# Fitting a nanobody to a DUF6593 protein

How can a binder cover a surface that mixes exposed backbone, aromatic rings and charges of both signs? Each polar group it buries gives up water and needs a new partner, while each nonpolar patch needs a side chain of matching shape. That is the problem at this site on a DUF6593 domain-containing protein from Botryobasidium botryosum FD-172 SS1.

Target sequence: MSPPQVANSLAFYLSPNSVRNTIITGSDVSYEIATPKEIFHSGDRVTTITRVERNGEKRVVGEYVWPALKKSRVRVLLADGDALGAWVPTNDFLLRRGGILLSTSRSFSGANGVQYKWSIKGFVGQHLTLTYDSNESAQGPYALAVFHLPRRNIGLQEVRGAYLEVSPTVQSDLDVIIVTFLLVERERRDRERGANAAA

Starting nanobody: EVQLLESGGGLVQPGGSLRLSCAASGRTFGIVSMAWFRQAPGKERELVSEISDDGSINYADSVKGRFTISRDNSKNTLYLQMNSLKPEDTAVYYCNARALEGYTVYTYWGQGTLVTVSS

Computed backbone of the complex, before any changes:
Amino acid sequence: MSPPQVANSLAFYLSPNSVRNTIITGSDVSYEIATPKEIFHSGDRVTTITRVERNGEKRVVGEYVWPALKKSRVRVLLADGDALGAWVPTNDFLLRRGGILLSTSRSFSGANGVQYKWSIKGFVGQHLTLTYDSNESAQGPYALAVFHLPRRNIGLQEVRGAYLEVSPTVQSDLDVIIVTFLLVERERRDRERGANAAA
Amino acid sequence: EVQLLESGGGLVQPGGSLRLSCAASGRTFGIVSMAWFRQAPGKERELVSEISDDGSINYADSVKGRFTISRDNSKNTLYLQMNSLKPEDTAVYYCNARALEGYTVYTYWGQGTLVTVSS
Repeated sequence: MSPPQVANSLAFYLSPNSVRNTIITGSDVSYEIATPKEIFHSGDRVTTITRVERNGEKRVVGEYVWPALKKSRVRVLLADGDALGAWVPTNDFLLRRGGILLSTSRSFSGANGVQYKWSIKGFVGQHLTLTYDSNESAQGPYALAVFHLPRRNIGLQEVRGAYLEVSPTVQSDLDVIIVTFLLVERERRDRERGANAAA
Repeated sequence: EVQLLESGGGLVQPGGSLRLSCAASGRTFGIVSMAWFRQAPGKERELVSEISDDGSINYADSVKGRFTISRDNSKNTLYLQMNSLKPEDTAVYYCNARALEGYTVYTYWGQGTLVTVSS
């Protein structure tokens, strides 16, 4: 008989391929990511993450600041949906996991105590991947989310844009998954920029 | 729709080698990754190896150093070179392709090819 089916994933396109100023577009929901060019307060720029429903309704689901000389901070929409929570250092929101030599992993909590982990799979720095933060053998054949950089498809000539694929099983945590994706991907890109400058 | 056709399975002695092939046809322009999975009797299906459209490759720990995934871009064909085979590698091996179409990543499977490693 046919092998067991793995659930299809949802795709969210980044246009442009940025984590500071972009639109992340899905079939039913989109996210606007905006960082103003002008400094209003003491030199800290706030990046705002706004969920946009199909009917056009908007709701800010998170904000972060990424200062040049200070630690980044984040806040997210509280579970009741009325207001953003307090600012916290990003390292208190996204916890380091694993040994320092092997680890770019960051964990966080979703609704109902669900624990998630972002990590890099494949070649170092290639695929940011979301799994449950548990013993890794329990994950099945697919991650909960995977970020894909722009590429041509295998055997095809067409260019494919950047996209985040997300399991339908975690859609109730989609907002915090998007917020944490942006933070971890920003951190990854900063590390790569530092490495390139040293060359 | 993507169709996948596996070949290359068979009976082999421990320490032997096999090469599996998977030909992809149909609407292949959307394929963003291809992979090999296996399912041994009484066990859950597990990922063996995956190759993505950016060239990145992943292997299960149990097969690292013994198995090599590769592709032939001109033929839309995925290969799995299996060396130093062990009885615990006995399983039905399935080809898998994932294709991005609109706002969905669809998963496609072949019918499988049996690999038996037995003295």

All structures and effects here come from computation, not experiment. Residues are numbered sequentially along each chain, without an antibody numbering scheme. Each round swaps nanobody residues in the incumbent, the leading design at that point.

## Around the target's tyrosines

Round 1: what does S52G/L100G do?

Result: The pair is predicted to destabilize the complex severely, and no reliable pose emerges. In the incumbent, L100 of CDR3 rests against target Y13 and Y163, while S52 of CDR2 only grazes target H127. Stripping away the leucine is the likelier cost, though both glycines also loosen the backbone.

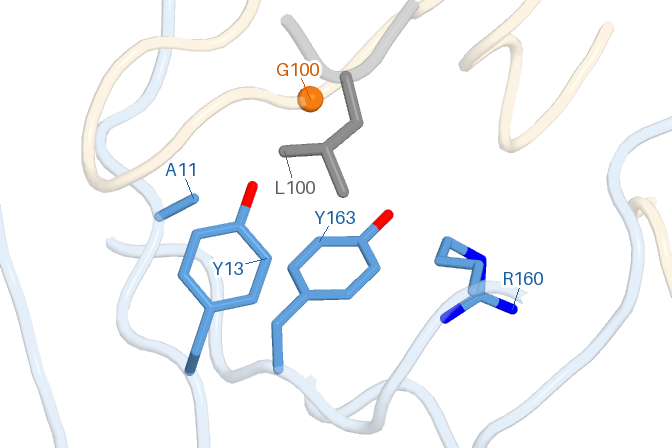
L100G, overlaid on the incumbent's pose near target A11, Y13, R160 and Y163, with the old side chain gray, the new one orange and the target blue. In every panel, a dashed line is a polar contact in that particular model; the text counts only contacts that most of the models share.

Round 2: how does F29M/L100F fare?

Result: Strong destabilization is predicted, again without a dependable pose. The incumbent's F29, in CDR1, lies against target L156. A rigid ring at 100 may fit the tyrosines poorly, but its effect cannot be separated from the change at 29.

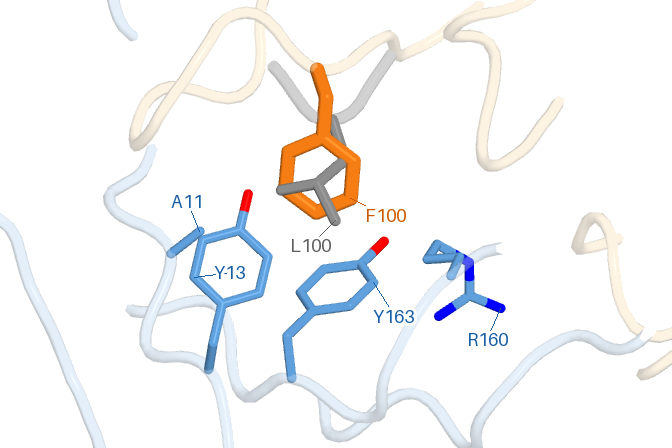
L100F beside target A11, Y13, R160 and Y163.

Round 3: what happens with Y103S in CDR3?

Result: This swap is predicted to destabilize the complex. Serine keeps the backbone hydrogen bond to target A11 and the contact with S27, but loses the ring's reach across Y13, T25 and G26. Framework R45 picks up target P3, apparently too little to replace that coverage.

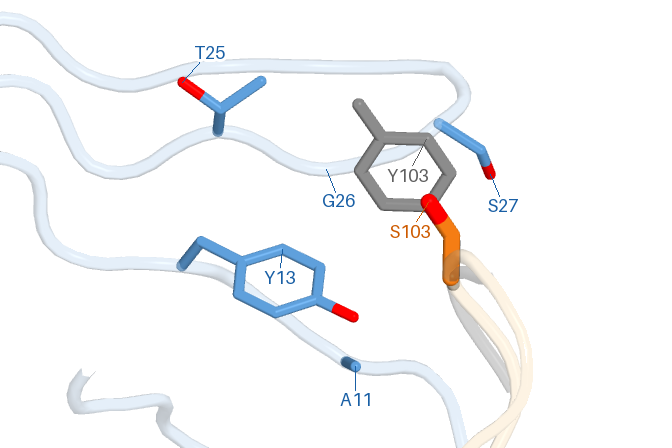
Y103S with target A11, Y13, T25, G26 and S27.

## The charged patches and CDR1

Round 4: what is the effect of I31T/D53W?

Result: The complex is predicted to be far less stable, and the binder cannot be placed with confidence. I31 of CDR1 has no lasting target contact, whereas D53 of CDR2 sits against target R151 and forms a salt bridge with R160. Trading that negative charge for a bulky ring is the more plausible cause.

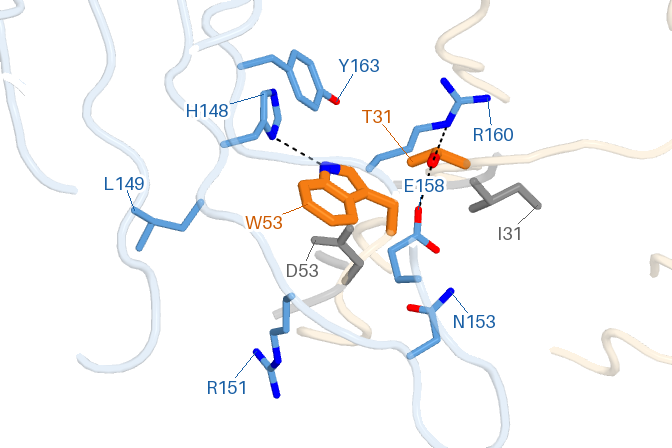
D53W and I31T, shown with target residues including L149, R151, R160 and Y163.

Round 5: what comes of I31S/R98I?

Result: These swaps are predicted to destabilize the complex greatly, leaving the pose uncertain. R98 of CDR3 forms a salt bridge with target E165, hydrogen-bonds to S9 and leans on Y142. Isoleucine offers neither charge nor a side-chain hydrogen bond, although I31S may contribute too.

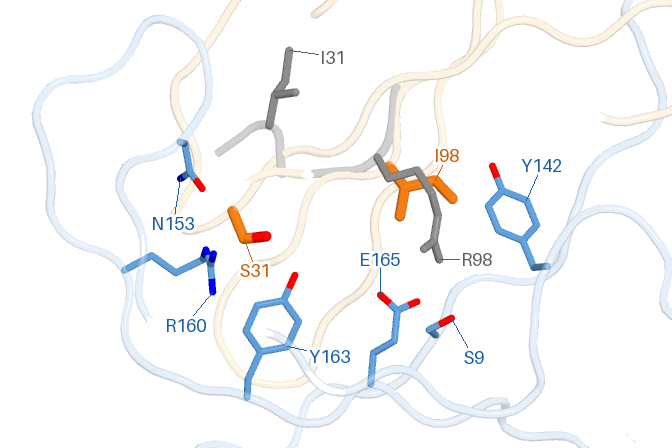
R98I and I31S, overlaid on the incumbent's pose near target S9, Y142, R160 and E165.

Round 6: how does the complex respond to G30R/S33L in CDR1?

Result: A large loss of stability is predicted. Neither original residue touches the target consistently. Now R30 meets target R160, L33 brushes Q5, and the binder shifts, losing framework F37's contact with target P141 and S56's hydrogen bond to target H127. Repulsion between the arginines or crowding by leucine could be responsible.

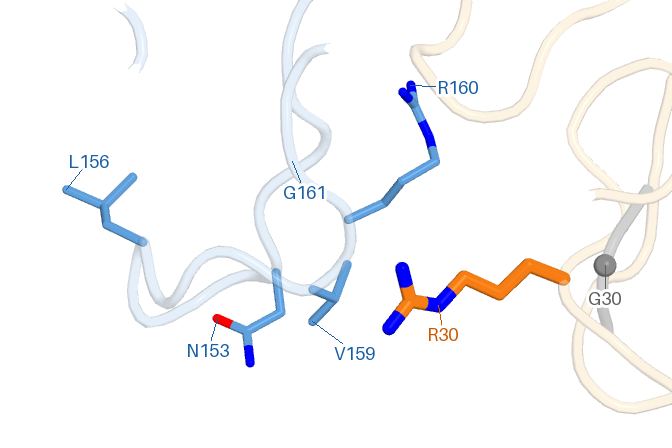
G30R near target N153, L156, V159, R160 and G161.

## CDR3 along the target's N-terminal strand

Round 7: what does V105F change?

Result: Phenylalanine is predicted to destabilize the complex. Valine touches target S9 and E165, and its backbone hydrogen-bonds to that of S9. The ring adds contacts with L10, A11 and Y163, but the hydrogen bond disappears and the pose moves. Binder L100 and T107 gain contacts, while F37 and T104 lose theirs. Extra bulk seems to pry the paired backbones apart.

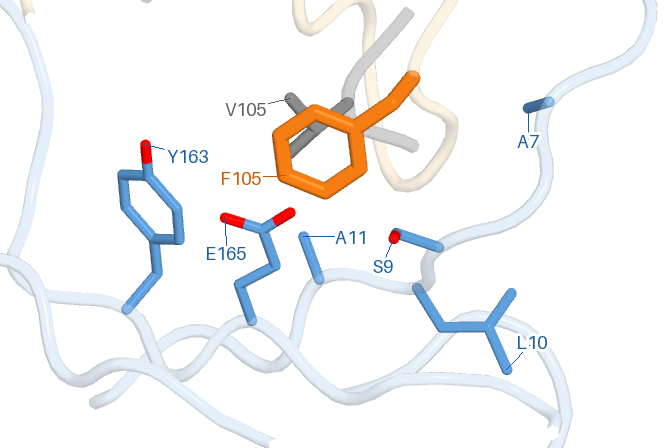
V105F among target A7, S9, L10, A11, Y163 and E165.

Round 8: what happens with R98K?

Result: Lysine is predicted to stabilize the complex, and this variant becomes the incumbent. It keeps the salt bridge to target E165 while giving up arginine's contacts with S9 and Y142. Together with round 5, this suggests that the charge is what matters, though the local contacts do not explain the gain.

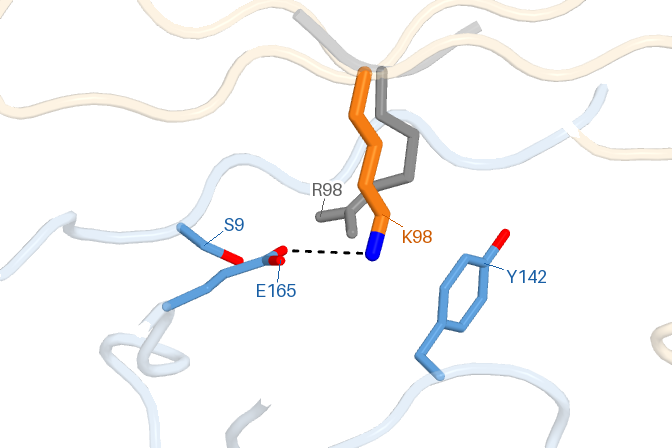
R98K with target S9, Y142 and E165.

Round 9: how does T107V fare?

Result: The prediction is a destabilized complex. In the new incumbent, T107 hydrogen-bonds to the backbone of target A7 and, through its own backbone, to N8. Valine, similar in shape but lacking the hydroxyl, loses both bonds and only skims N8. Distant binder contacts with target F123, V124 and L149 also vanish, so threonine may help seat the whole nanobody.

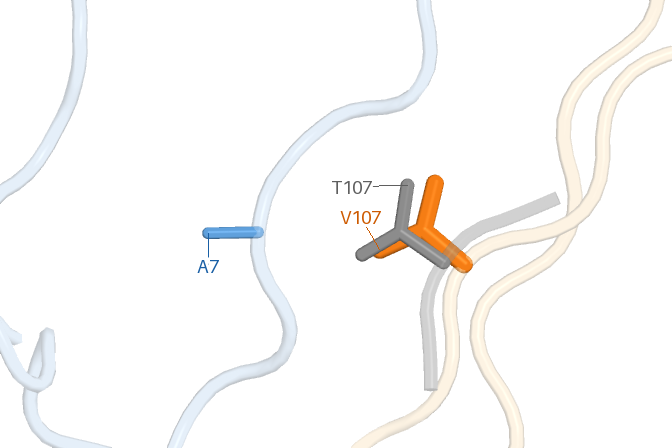
T107V beside target A7.

## CDR2 and the flanking loops

Round 10: what is the effect of D53Y/S56T?

Result: Together they are predicted to destabilize the complex sharply. T56 preserves serine's hydrogen bond and contact with target H127. Y53 still touches target R151 but loses the salt bridge to R160, making it the stronger suspect. Binder V32 now reaches R160, while contacts with target V124, P141 and L149 drop away.

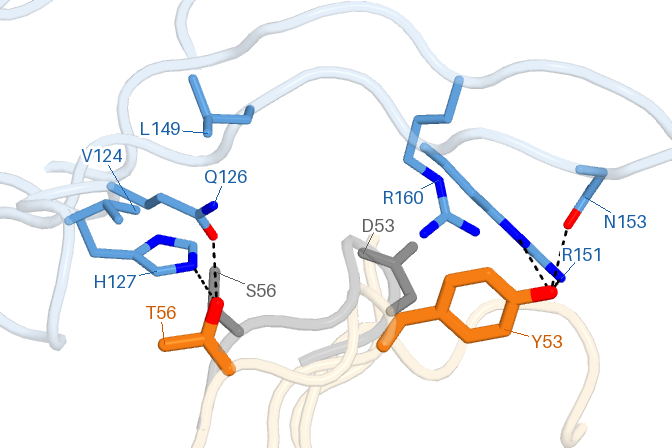
S56T and D53Y, shown with target residues including Q126, H127, R151 and R160.

Round 11: what does S56V/G102H do?

Result: This combination is predicted to stabilize the complex and takes over as incumbent, with K98 retained. V56 exchanges serine's hydrogen bond to target H127 for close contact along G125, Q126 and H127. Nearby, binder D54 settles against H127 and I57 against target V124. In CDR3, H102 keeps glycine's backbone hydrogen bond to target Y13. A snugger CDR2 could explain the gain, but neither swap is tested alone.

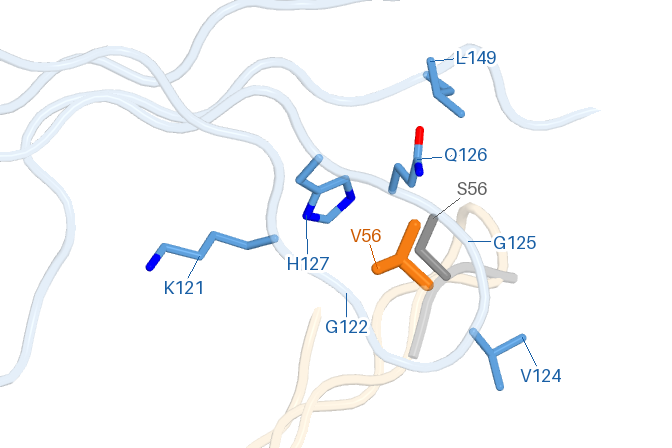
S56V near target residues including V124, G125, Q126 and H127.

Round 12: what comes of N58Q/Y106S?

Result: Predicted stability is essentially unchanged, so the incumbent stays. N58 of CDR2 rests on target G122, whereas the longer glutamine makes only glancing contact with K121, G122, F123 and H127. In CDR3, serine retains little of Y106's contact with target N8. Both positions look tolerant, unless their effects cancel.

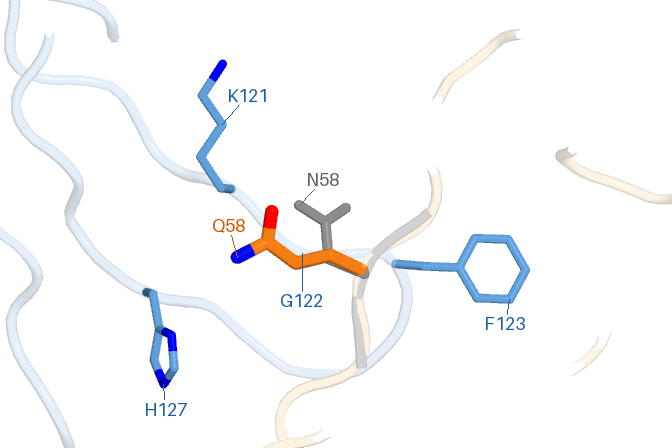
N58Q with target K121, G122, F123 and H127.

Round 13: what happens with Y106F?

Result: The complex is predicted to be about as stable as before, and the swap is not kept. Either ring lies against target N8, so the hydroxyl appears dispensable.

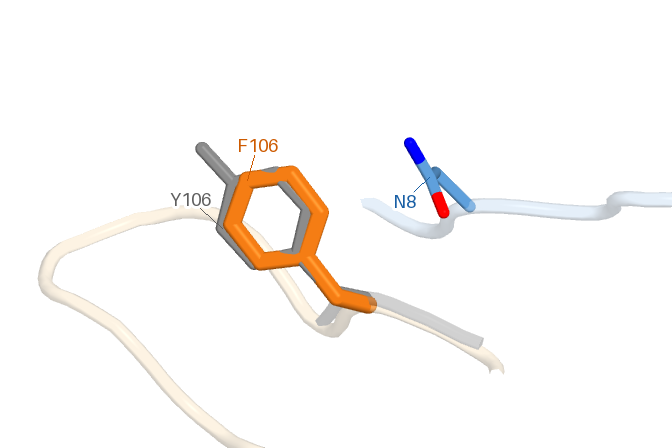
Y106F beside target N8.

Round 14: how does V32S/D53S fare?

Result: The pair is predicted to destabilize the complex heavily. In the incumbent, D53 forms salt bridges with target R151 and R160, and V32 of CDR1 lightly touches R160 and Y163. The variant adopts a different pose, with both serines hydrogen-bonding to target D92. Losing the charge may release the binder from its original position.

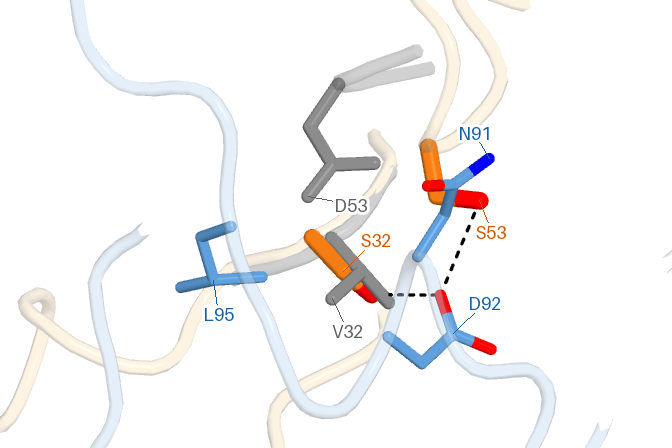
D53S and V32S near target N91, D92 and L95, with the incumbent overlaid on the variant's pose.

Round 15: what is the effect of V32R/D53Q?

Result: Major destabilization is predicted, with no trustworthy pose. Neutral glutamine cannot replace D53's salt bridges, and arginine at 32 would bring positive charge toward target R160. Either could hurt.

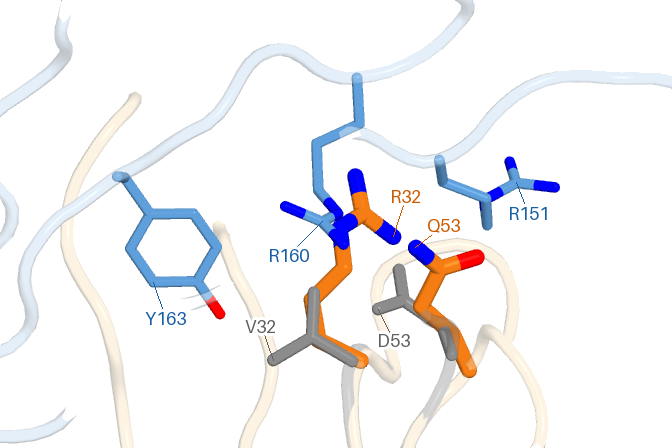
D53Q and V32R, overlaid on the incumbent's pose near target R151, R160 and Y163.

## What this target asks of a binder

The best design carries S56V/R98K/G102H. It has a confidently modelled interface and is predicted to form a more stable complex than the starting nanobody.

Final sequence: EVQLLESGGGLVQPGGSLRLSCAASGRTFGIVSMAWFRQAPGKERELVSEISDDGVINYADSVKGRFTISRDNSKNTLYLQMNSLKPEDTAVYYCNAKALEHYTVYTYWGQGTLVTVSS

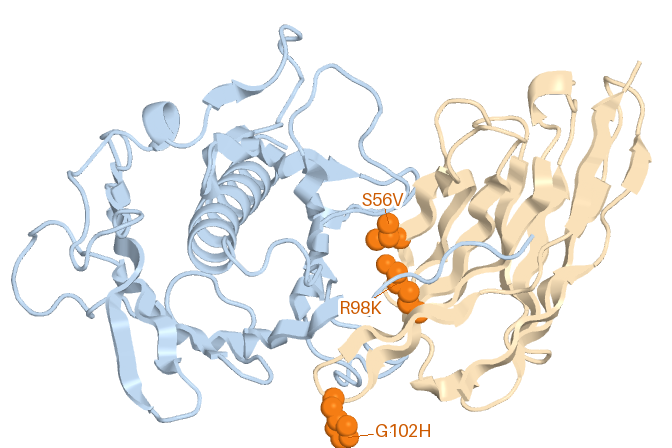
The whole final complex, with the target pale blue, the binder pale orange and side chains that differ from the start as orange spheres.

The predictions favor a CDR3 that pairs its backbone with the target's N-terminal strand. That means a broad ring at 103, compact valine at 105 and threonine's hydroxyl at 107. Leucine at 100 appears to suit target Y13 and Y163, and position 106 looks more forgiving.

They also favor complementary charges: lysine at 98 facing target E165, and aspartate at 53 facing R151 and R160. Every replacement at 53 or 100 fares badly, though always alongside another swap. Valine at 56, against target G125 to H127, is favored in combination with histidine at 102.

The changes to avoid, on these predictions, are removing either charge, shrinking 103, enlarging 105, taking the hydroxyl from 107 and, more tentatively, placing arginine in CDR1 near target R160.